# Editing a minibinder against guanylate kinase

The target was guanylate kinase from Macrostomum lignano.

Target sequence: ICKLQRLPISFVGIVSSSRRIAAMSASTGIRPIVFSGPSGSGKSTLIQRLMERHPGCFRFCVSHTTRQPRAGEKHGQHYWYVTEAEMLADIDAGKFIESTHFAGNRYGTSYKAVTDVINSGQIPVLDVDVQGVKSFKAAKLQPPPTYVYIKAPSMTDLEQRLRARCTDDDEKIRLRLAEAEAGNAYADQAGAYDVVIVNDNLDAAFAELDKFLADDVARALAAKASAS

Starting binder sequence: MSLIDKLIKIMEKIMNNPPPEERRKLEKEFLKAAKELKKALEKAGKEEYAEMLKELVKIMFDEDPRERRHGQFMVIQLFMELKEQ

All structures and binding outcomes described here were predicted by computer, and none was measured.

## Round 1: F73->T

F73, in the binder's fourth helix, packed against target S44, I47 and F60. As a result of F73->T, predicted affinity held about level, and the starting design remained the baseline, the best design so far.

Threonine kept only the contact with F60. Small gains elsewhere, including binder E12 packing on target T45, may have offset the loss of the ring.

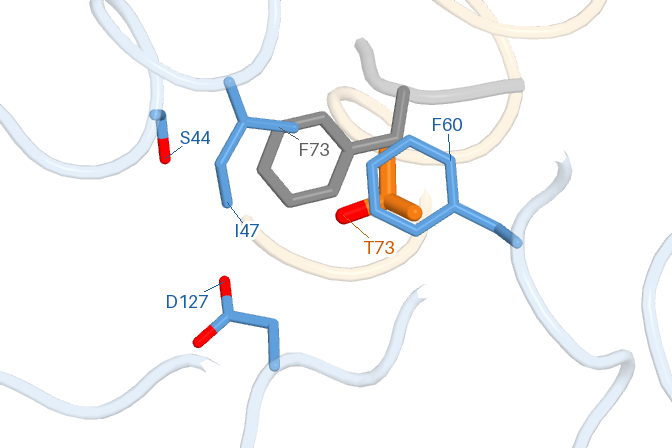
F73->T near target S44, I47, F60 and D127, with the old side chain in gray, the new one in orange and target residues in blue. These views use one predicted model apiece and draw its polar contacts as dashes; only those that persist from model to model count as bonds in the text.

## Round 2: Q77->E

Binder Q77, also in helix 4, lay against target M51 and R59 and hydrogen-bonded to the backbone of target F60. The prediction for Q77->E was a setback, and the edit was dropped.

The variant could not be placed on the target with confidence. Glutamine can donate a hydrogen bond and charged glutamate cannot, so the link to the backbone may have failed.

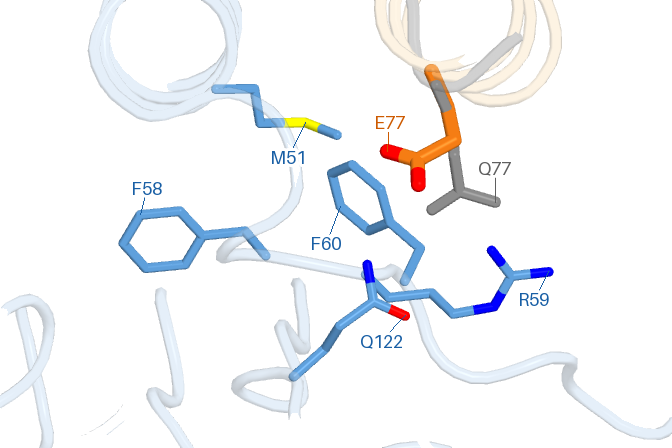
Q77->E, laid onto the baseline's pose, near target M51, R59 and F60.

## Round 3: M74->T

M74, in binder helix 4, only grazed the target's Q77. With M74->T applied, predicted binding was reduced, and the baseline stood.

No reliable bound arrangement emerged. So faint a contact does not explain the loss, though β-branched threonine suits a helix less well than methionine does.

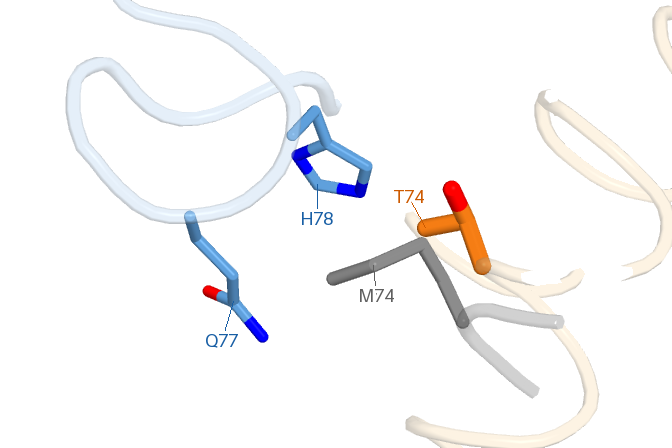
M74->T beside target Q77 and H78.

## Round 4: N17->D/I76->L

N17, in the loop after the binder's first helix, rested on target R165, while I76 in helix 4 packed against target Q48 and M51. In the model, N17->D/I76->L made the binder stickier toward the target, and the pair entered the baseline.

D17 kept its packing and added a salt bridge to R165, while L76 touched the same partners as isoleucine. Binder E67 gained a hydrogen bond and packing with target Y79 but left target R70. The new charge pair is a plausible cause, although neither edit was tried alone.

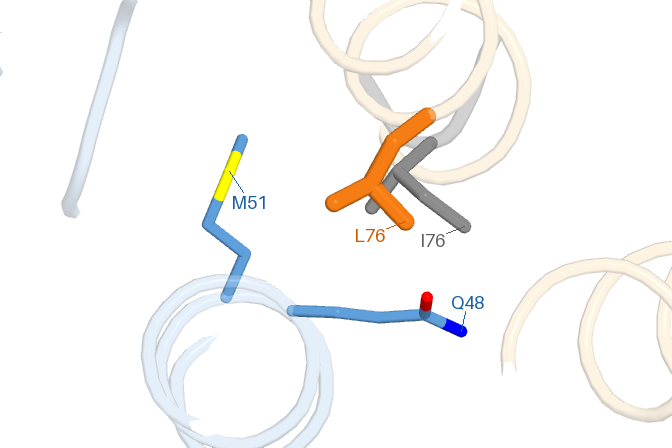
I76->L against target Q48 and M51.

## Round 5: H70->N

Binder H70, in helix 4, hydrogen-bonded to the backbone of target H78 and leaned on target Y79. When H70->N was introduced into the baseline, predicted binding declined, so histidine stayed.

The model could not settle on a position for this variant. Asparagine also forms hydrogen bonds, but it probably lacked the reach and ring surface to serve both partners.

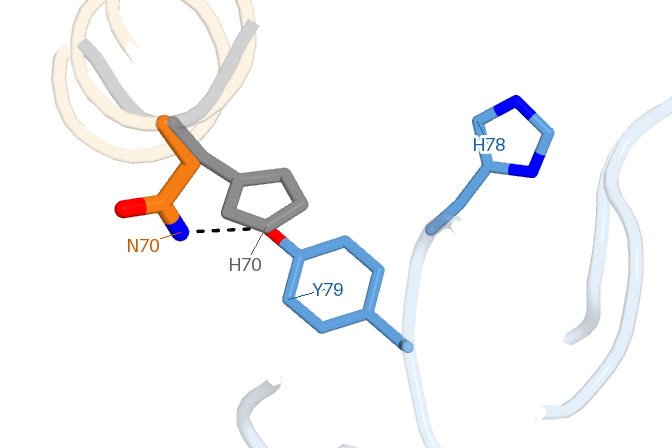
H70->N next to target H78 and Y79.

## Round 6: D62->N

D62, in the loop before binder helix 4, formed a salt bridge with target R70. As a result of D62->N, computed affinity decreased, and the edit was discarded.

N62 barely reached R70. Since the two side chains are nearly the same shape, the negative charge was most likely what mattered.

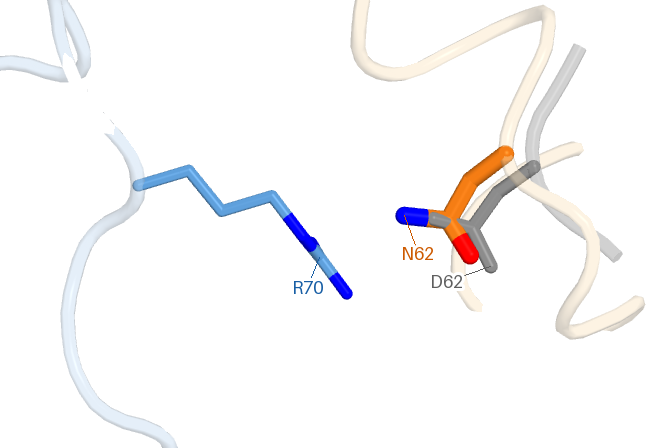
D62->N facing target R70.

## Round 7: M15->N

M15, in binder helix 1, packed against target S44 and Q48. The computed verdict on M15->N was an improvement, and it was carried forward.

N15 hydrogen-bonded to Q48, and the neighbouring binder N16 gained a hydrogen bond to target T45. This polar patch seemed better served by a small amide than by a long hydrophobic chain.

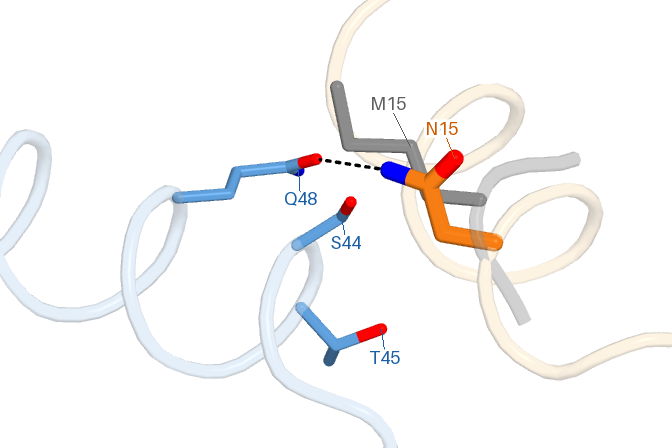
M15->N among target S44, T45 and Q48.

## Round 8: I59->Y/D64->E/R66->I

Binder I59, in helix 3, packed on target E73 and H78. D64 in the following loop touched target F102, and R66 in helix 4 lay on target F102 and Y107. With I59->Y/D64->E/R66->I applied, predicted binding was maintained, and the baseline did not change.

Y59 added packing on target R70 and a hydrogen bond to E73, and I66 kept both aromatic partners. However, E64 only brushed target F102 and A103, and binder E55 lost touch with H78. Gains and losses may have cancelled.

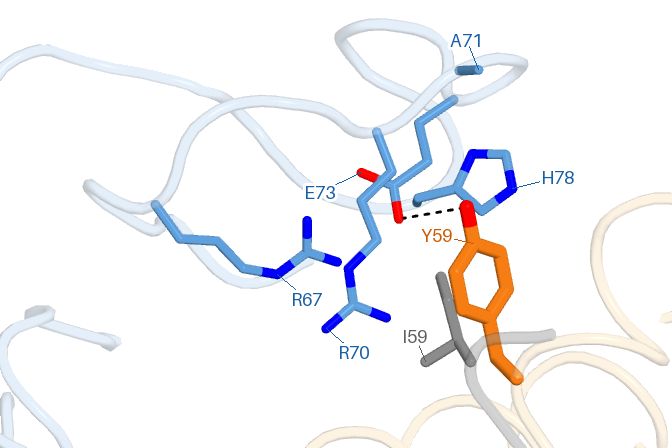
I59->Y near target R70, E73 and H78.

## Round 9: E81->Q

E81, late in binder helix 4, made a salt bridge with target R59. E81->Q left the modelled binder less sticky toward the target and was not kept.

Q81 found no steady partner, and binder E55 and E67 lost their packing on target H78 and Y79, respectively. As at position 62, a neutral amide apparently could not replace an acid facing arginine.

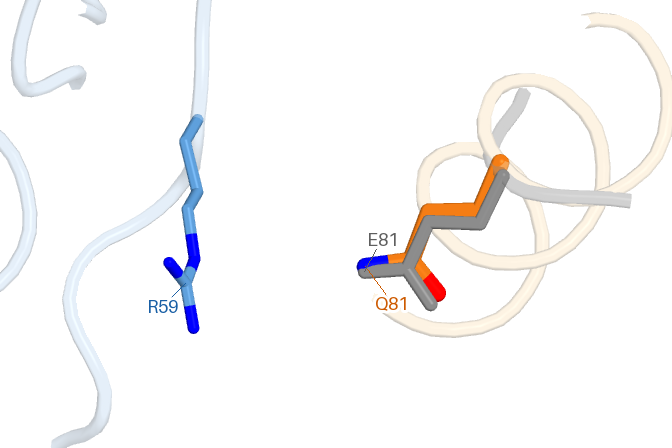
E81->Q opposite target R59.

## Round 10: D64->N/R69->K/F73->Y

The binder's loop residue D64 packed on target F102. In helix 4, R69 hydrogen-bonded to target S44 and formed a salt bridge with target D127, but sat near the like charge of target K43. Binder F73 packed against target I47, F60 and D127. When D64->N/R69->K/F73->Y was introduced, predicted binding improved greatly, and all three edits joined the baseline.

Y73 kept the ring's packing and added hydrogen bonds to S44 and D127. K69 retained the salt bridge, bonded to the backbone of D127, and no longer contacted S44 or crowded K43. N64 stayed on F102. A better polar network around D127, with less repulsion, could explain the gain, but no edit was isolated.

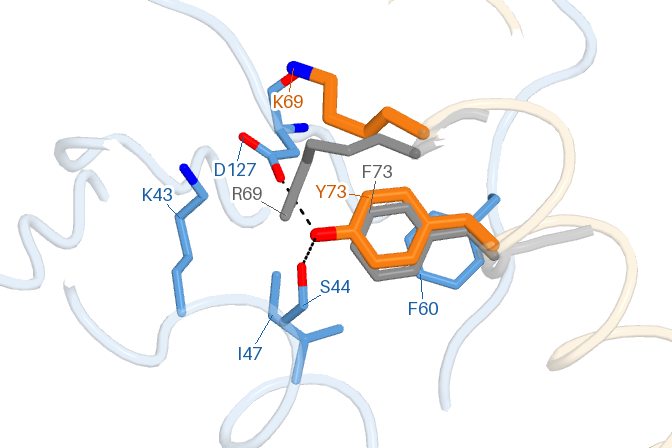
F73->Y and R69->K with target K43, S44, I47, F60 and D127.

## Round 11: P20->I/M80->N

P20, in binder helix 2, rested on target C166, and M80 in helix 4 packed against target M51 and E52. As a result of P20->I/M80->N, predicted affinity fell, and both edits were set aside.

I20 packed on target T167 and made a backbone-to-backbone hydrogen bond with target R165. N80 scarcely touched M51 or E52, and binder Q77 lost its packing on target F60. Poorer nonpolar contact at position 80 may have been responsible, though losing the rigid proline could also have contributed.

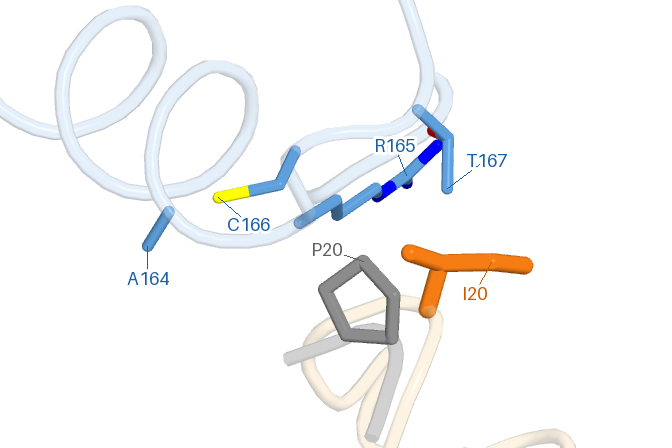
P20->I alongside target R165, C166 and T167.

## Round 12: I8->L/M52->K/M80->R

Binder I8, in helix 1, packed on target Q48 and E52, its backbone hydrogen-bonded to Q48. Binder M52, in helix 3, touched target Q77, and binder M80 lay on target M51 and E52. In sum, I8->L/M52->K/M80->R was a predicted setback, and the baseline was retained.

L8 kept only the backbone bond, K52 still touched Q77, and R80 made just glancing contact, with no salt bridge to E52. Binder N15 also lost its hydrogen bond to Q48. Position 80 had again lost packing on turning polar, but this variant could not apportion the blame.

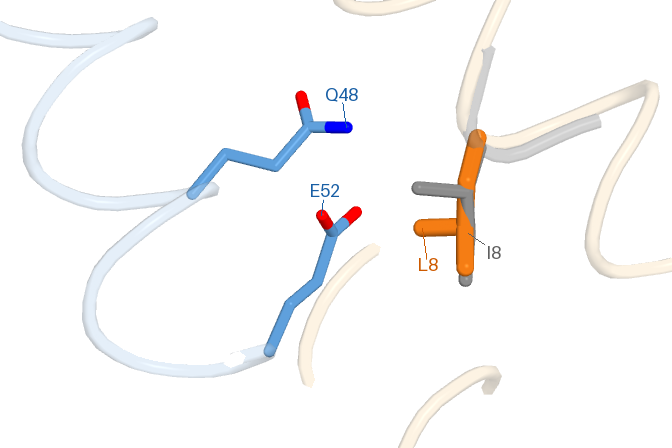
I8->L beside target Q48 and E52.

## Round 13: Q77->F

Binder Q77 now packed against target R59 and F60, still hydrogen-bonding to the F60 backbone. With Q77->F applied, predicted binding was sharply reduced, and glutamine stayed.

F77 touched only R59, and binder R66 slipped off target F102. Neither phenylalanine nor the earlier glutamate offers a side-chain hydrogen-bond donor, which suggests that this site depended on one.

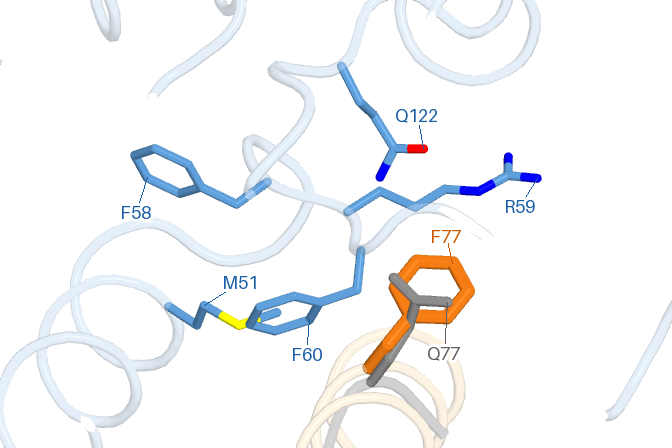
Q77->F near target M51, R59 and F60.

## Round 14: I8->L

This round changed only binder I8, which packed on target Q48 and E52 and bonded to Q48 through its backbone. I8->L made the binder stickier in the prediction and became part of the baseline.

L8 kept the backbone bond and the contact with E52. Binder M11, N15 and L76 gained packing on target Q48, T45 and F60, respectively, so leucine may have let the helices seat more closely. The loss in round 12 therefore probably arose from the accompanying edits.

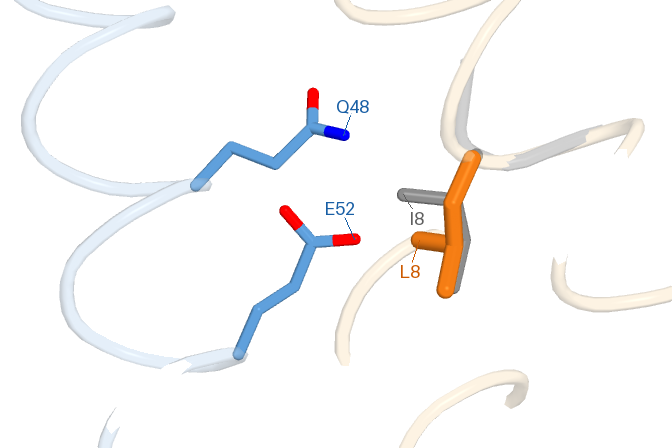
I8->L with target Q48 and E52.

## Round 15: E55->A

E55, in binder helix 3, lay against target G72 and H78. When E55->A was introduced, predicted binding held steady, and the baseline kept its glutamate.

A55 packed on target E73 and H78, and binder I59 regained contact with E73. The glutamate had made no salt bridge, so a methyl group was apparently enough.

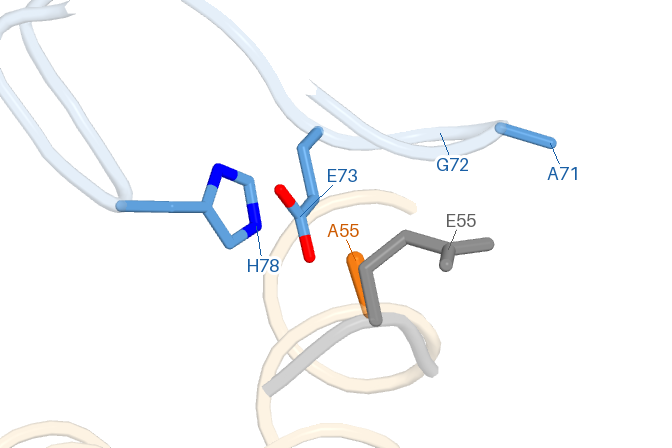
E55->A near target G72, E73 and H78.

## Round 16: M80->L

Binder M80 packed against target M51, E52 and P55. As a result of M80->L, computed affinity was about unchanged, and the edit was not adopted.

L80 kept M51 and E52, while binder E84 picked up P55 and binder L76 lost target M51 and F60. Unlike asparagine and arginine, leucine preserved most of this position's packing, consistent with a preference for nonpolar side chains.

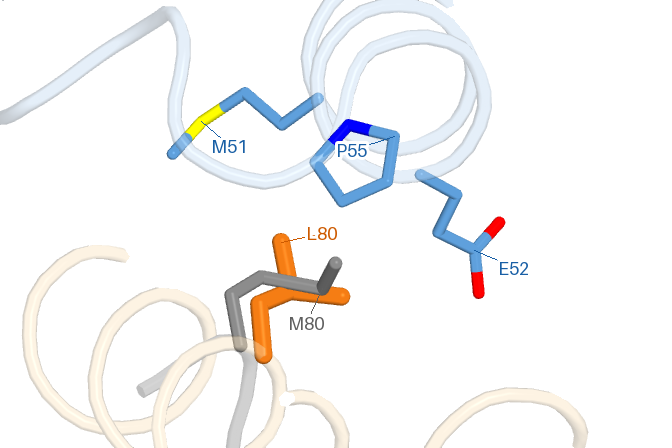
M80->L against target M51, E52 and P55.

## Round 17: R66->I

R66, in binder helix 4, now packed only on target Y107. The prediction for R66->I was a neutral change, leaving the baseline as it was.

I66 touched both target F102 and Y107, as in round 8. These rings seemed to need only some hydrocarbon surface, which either side chain could supply.

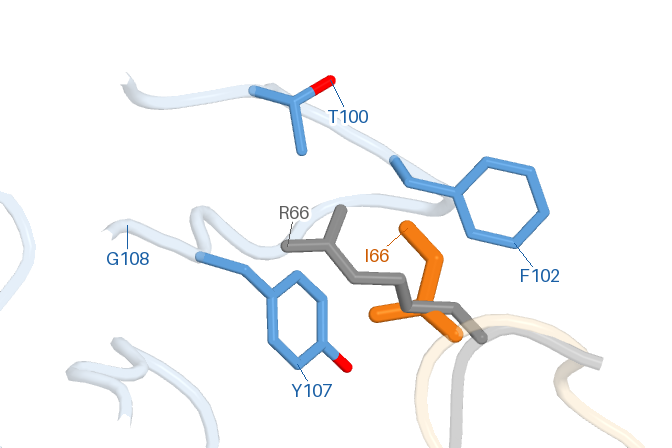
R66->I near target F102 and Y107.

## What the predictions favor for this target

The best design was the baseline reached in round 14, carrying I8->L/M15->N/N17->D/D64->N/R69->K/F73->Y/I76->L. Its interface was modelled with confidence, and its predicted binding was far better than that of the starting design.

Final binder sequence: MSLIDKLLKIMEKINNDPPPEERRKLEKEFLKAAKELKKALEKAGKEEYAEMLKELVKIMFDENPRERKHGQYMVLQLFMELKEQ

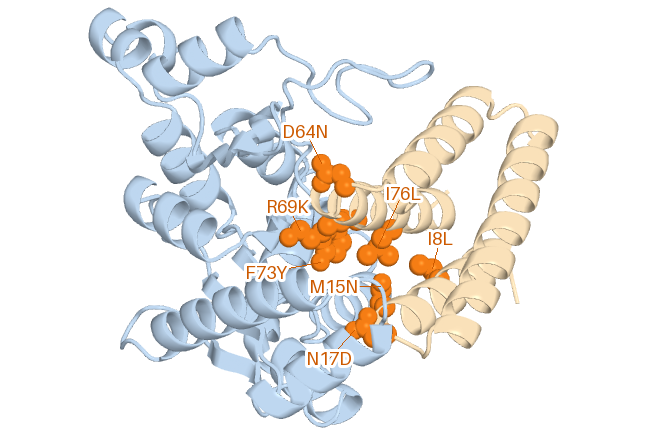
The final complex, with the target in pale blue, the binder in pale orange and side chains that differ from the start as orange spheres.

Binder helix 4 carried much of the interface. The predictions favored glutamine at 77 and histidine at 70, each hydrogen-bonded to the target's backbone, and methionine at 74 despite its scant contact. The largest gain came with Y73 and K69 engaging target D127, although they arrived together with N64. Nonpolar side chains at 76 and 80 suited the surface around target M51.

Target arginines were best met by acids: binder D62 for R70, E81 for R59 and, less certainly, D17 for R165. Binder E12 and E67 also paired with target R49 and R67 but were never varied. In binder helix 1, the predictions favored leucine at 8 and asparagine at 15, along the target helix bearing S44, T45 and Q48. Binder positions 55 and 66 tolerated nonpolar replacements without benefit.

The predictions argued against neutralizing binder D62 or E81, shortening H70, placing threonine at 74 and, more tentatively, making position 80 polar. Above all, they argued against giving up the hydrogen-bond donor at binder position 77.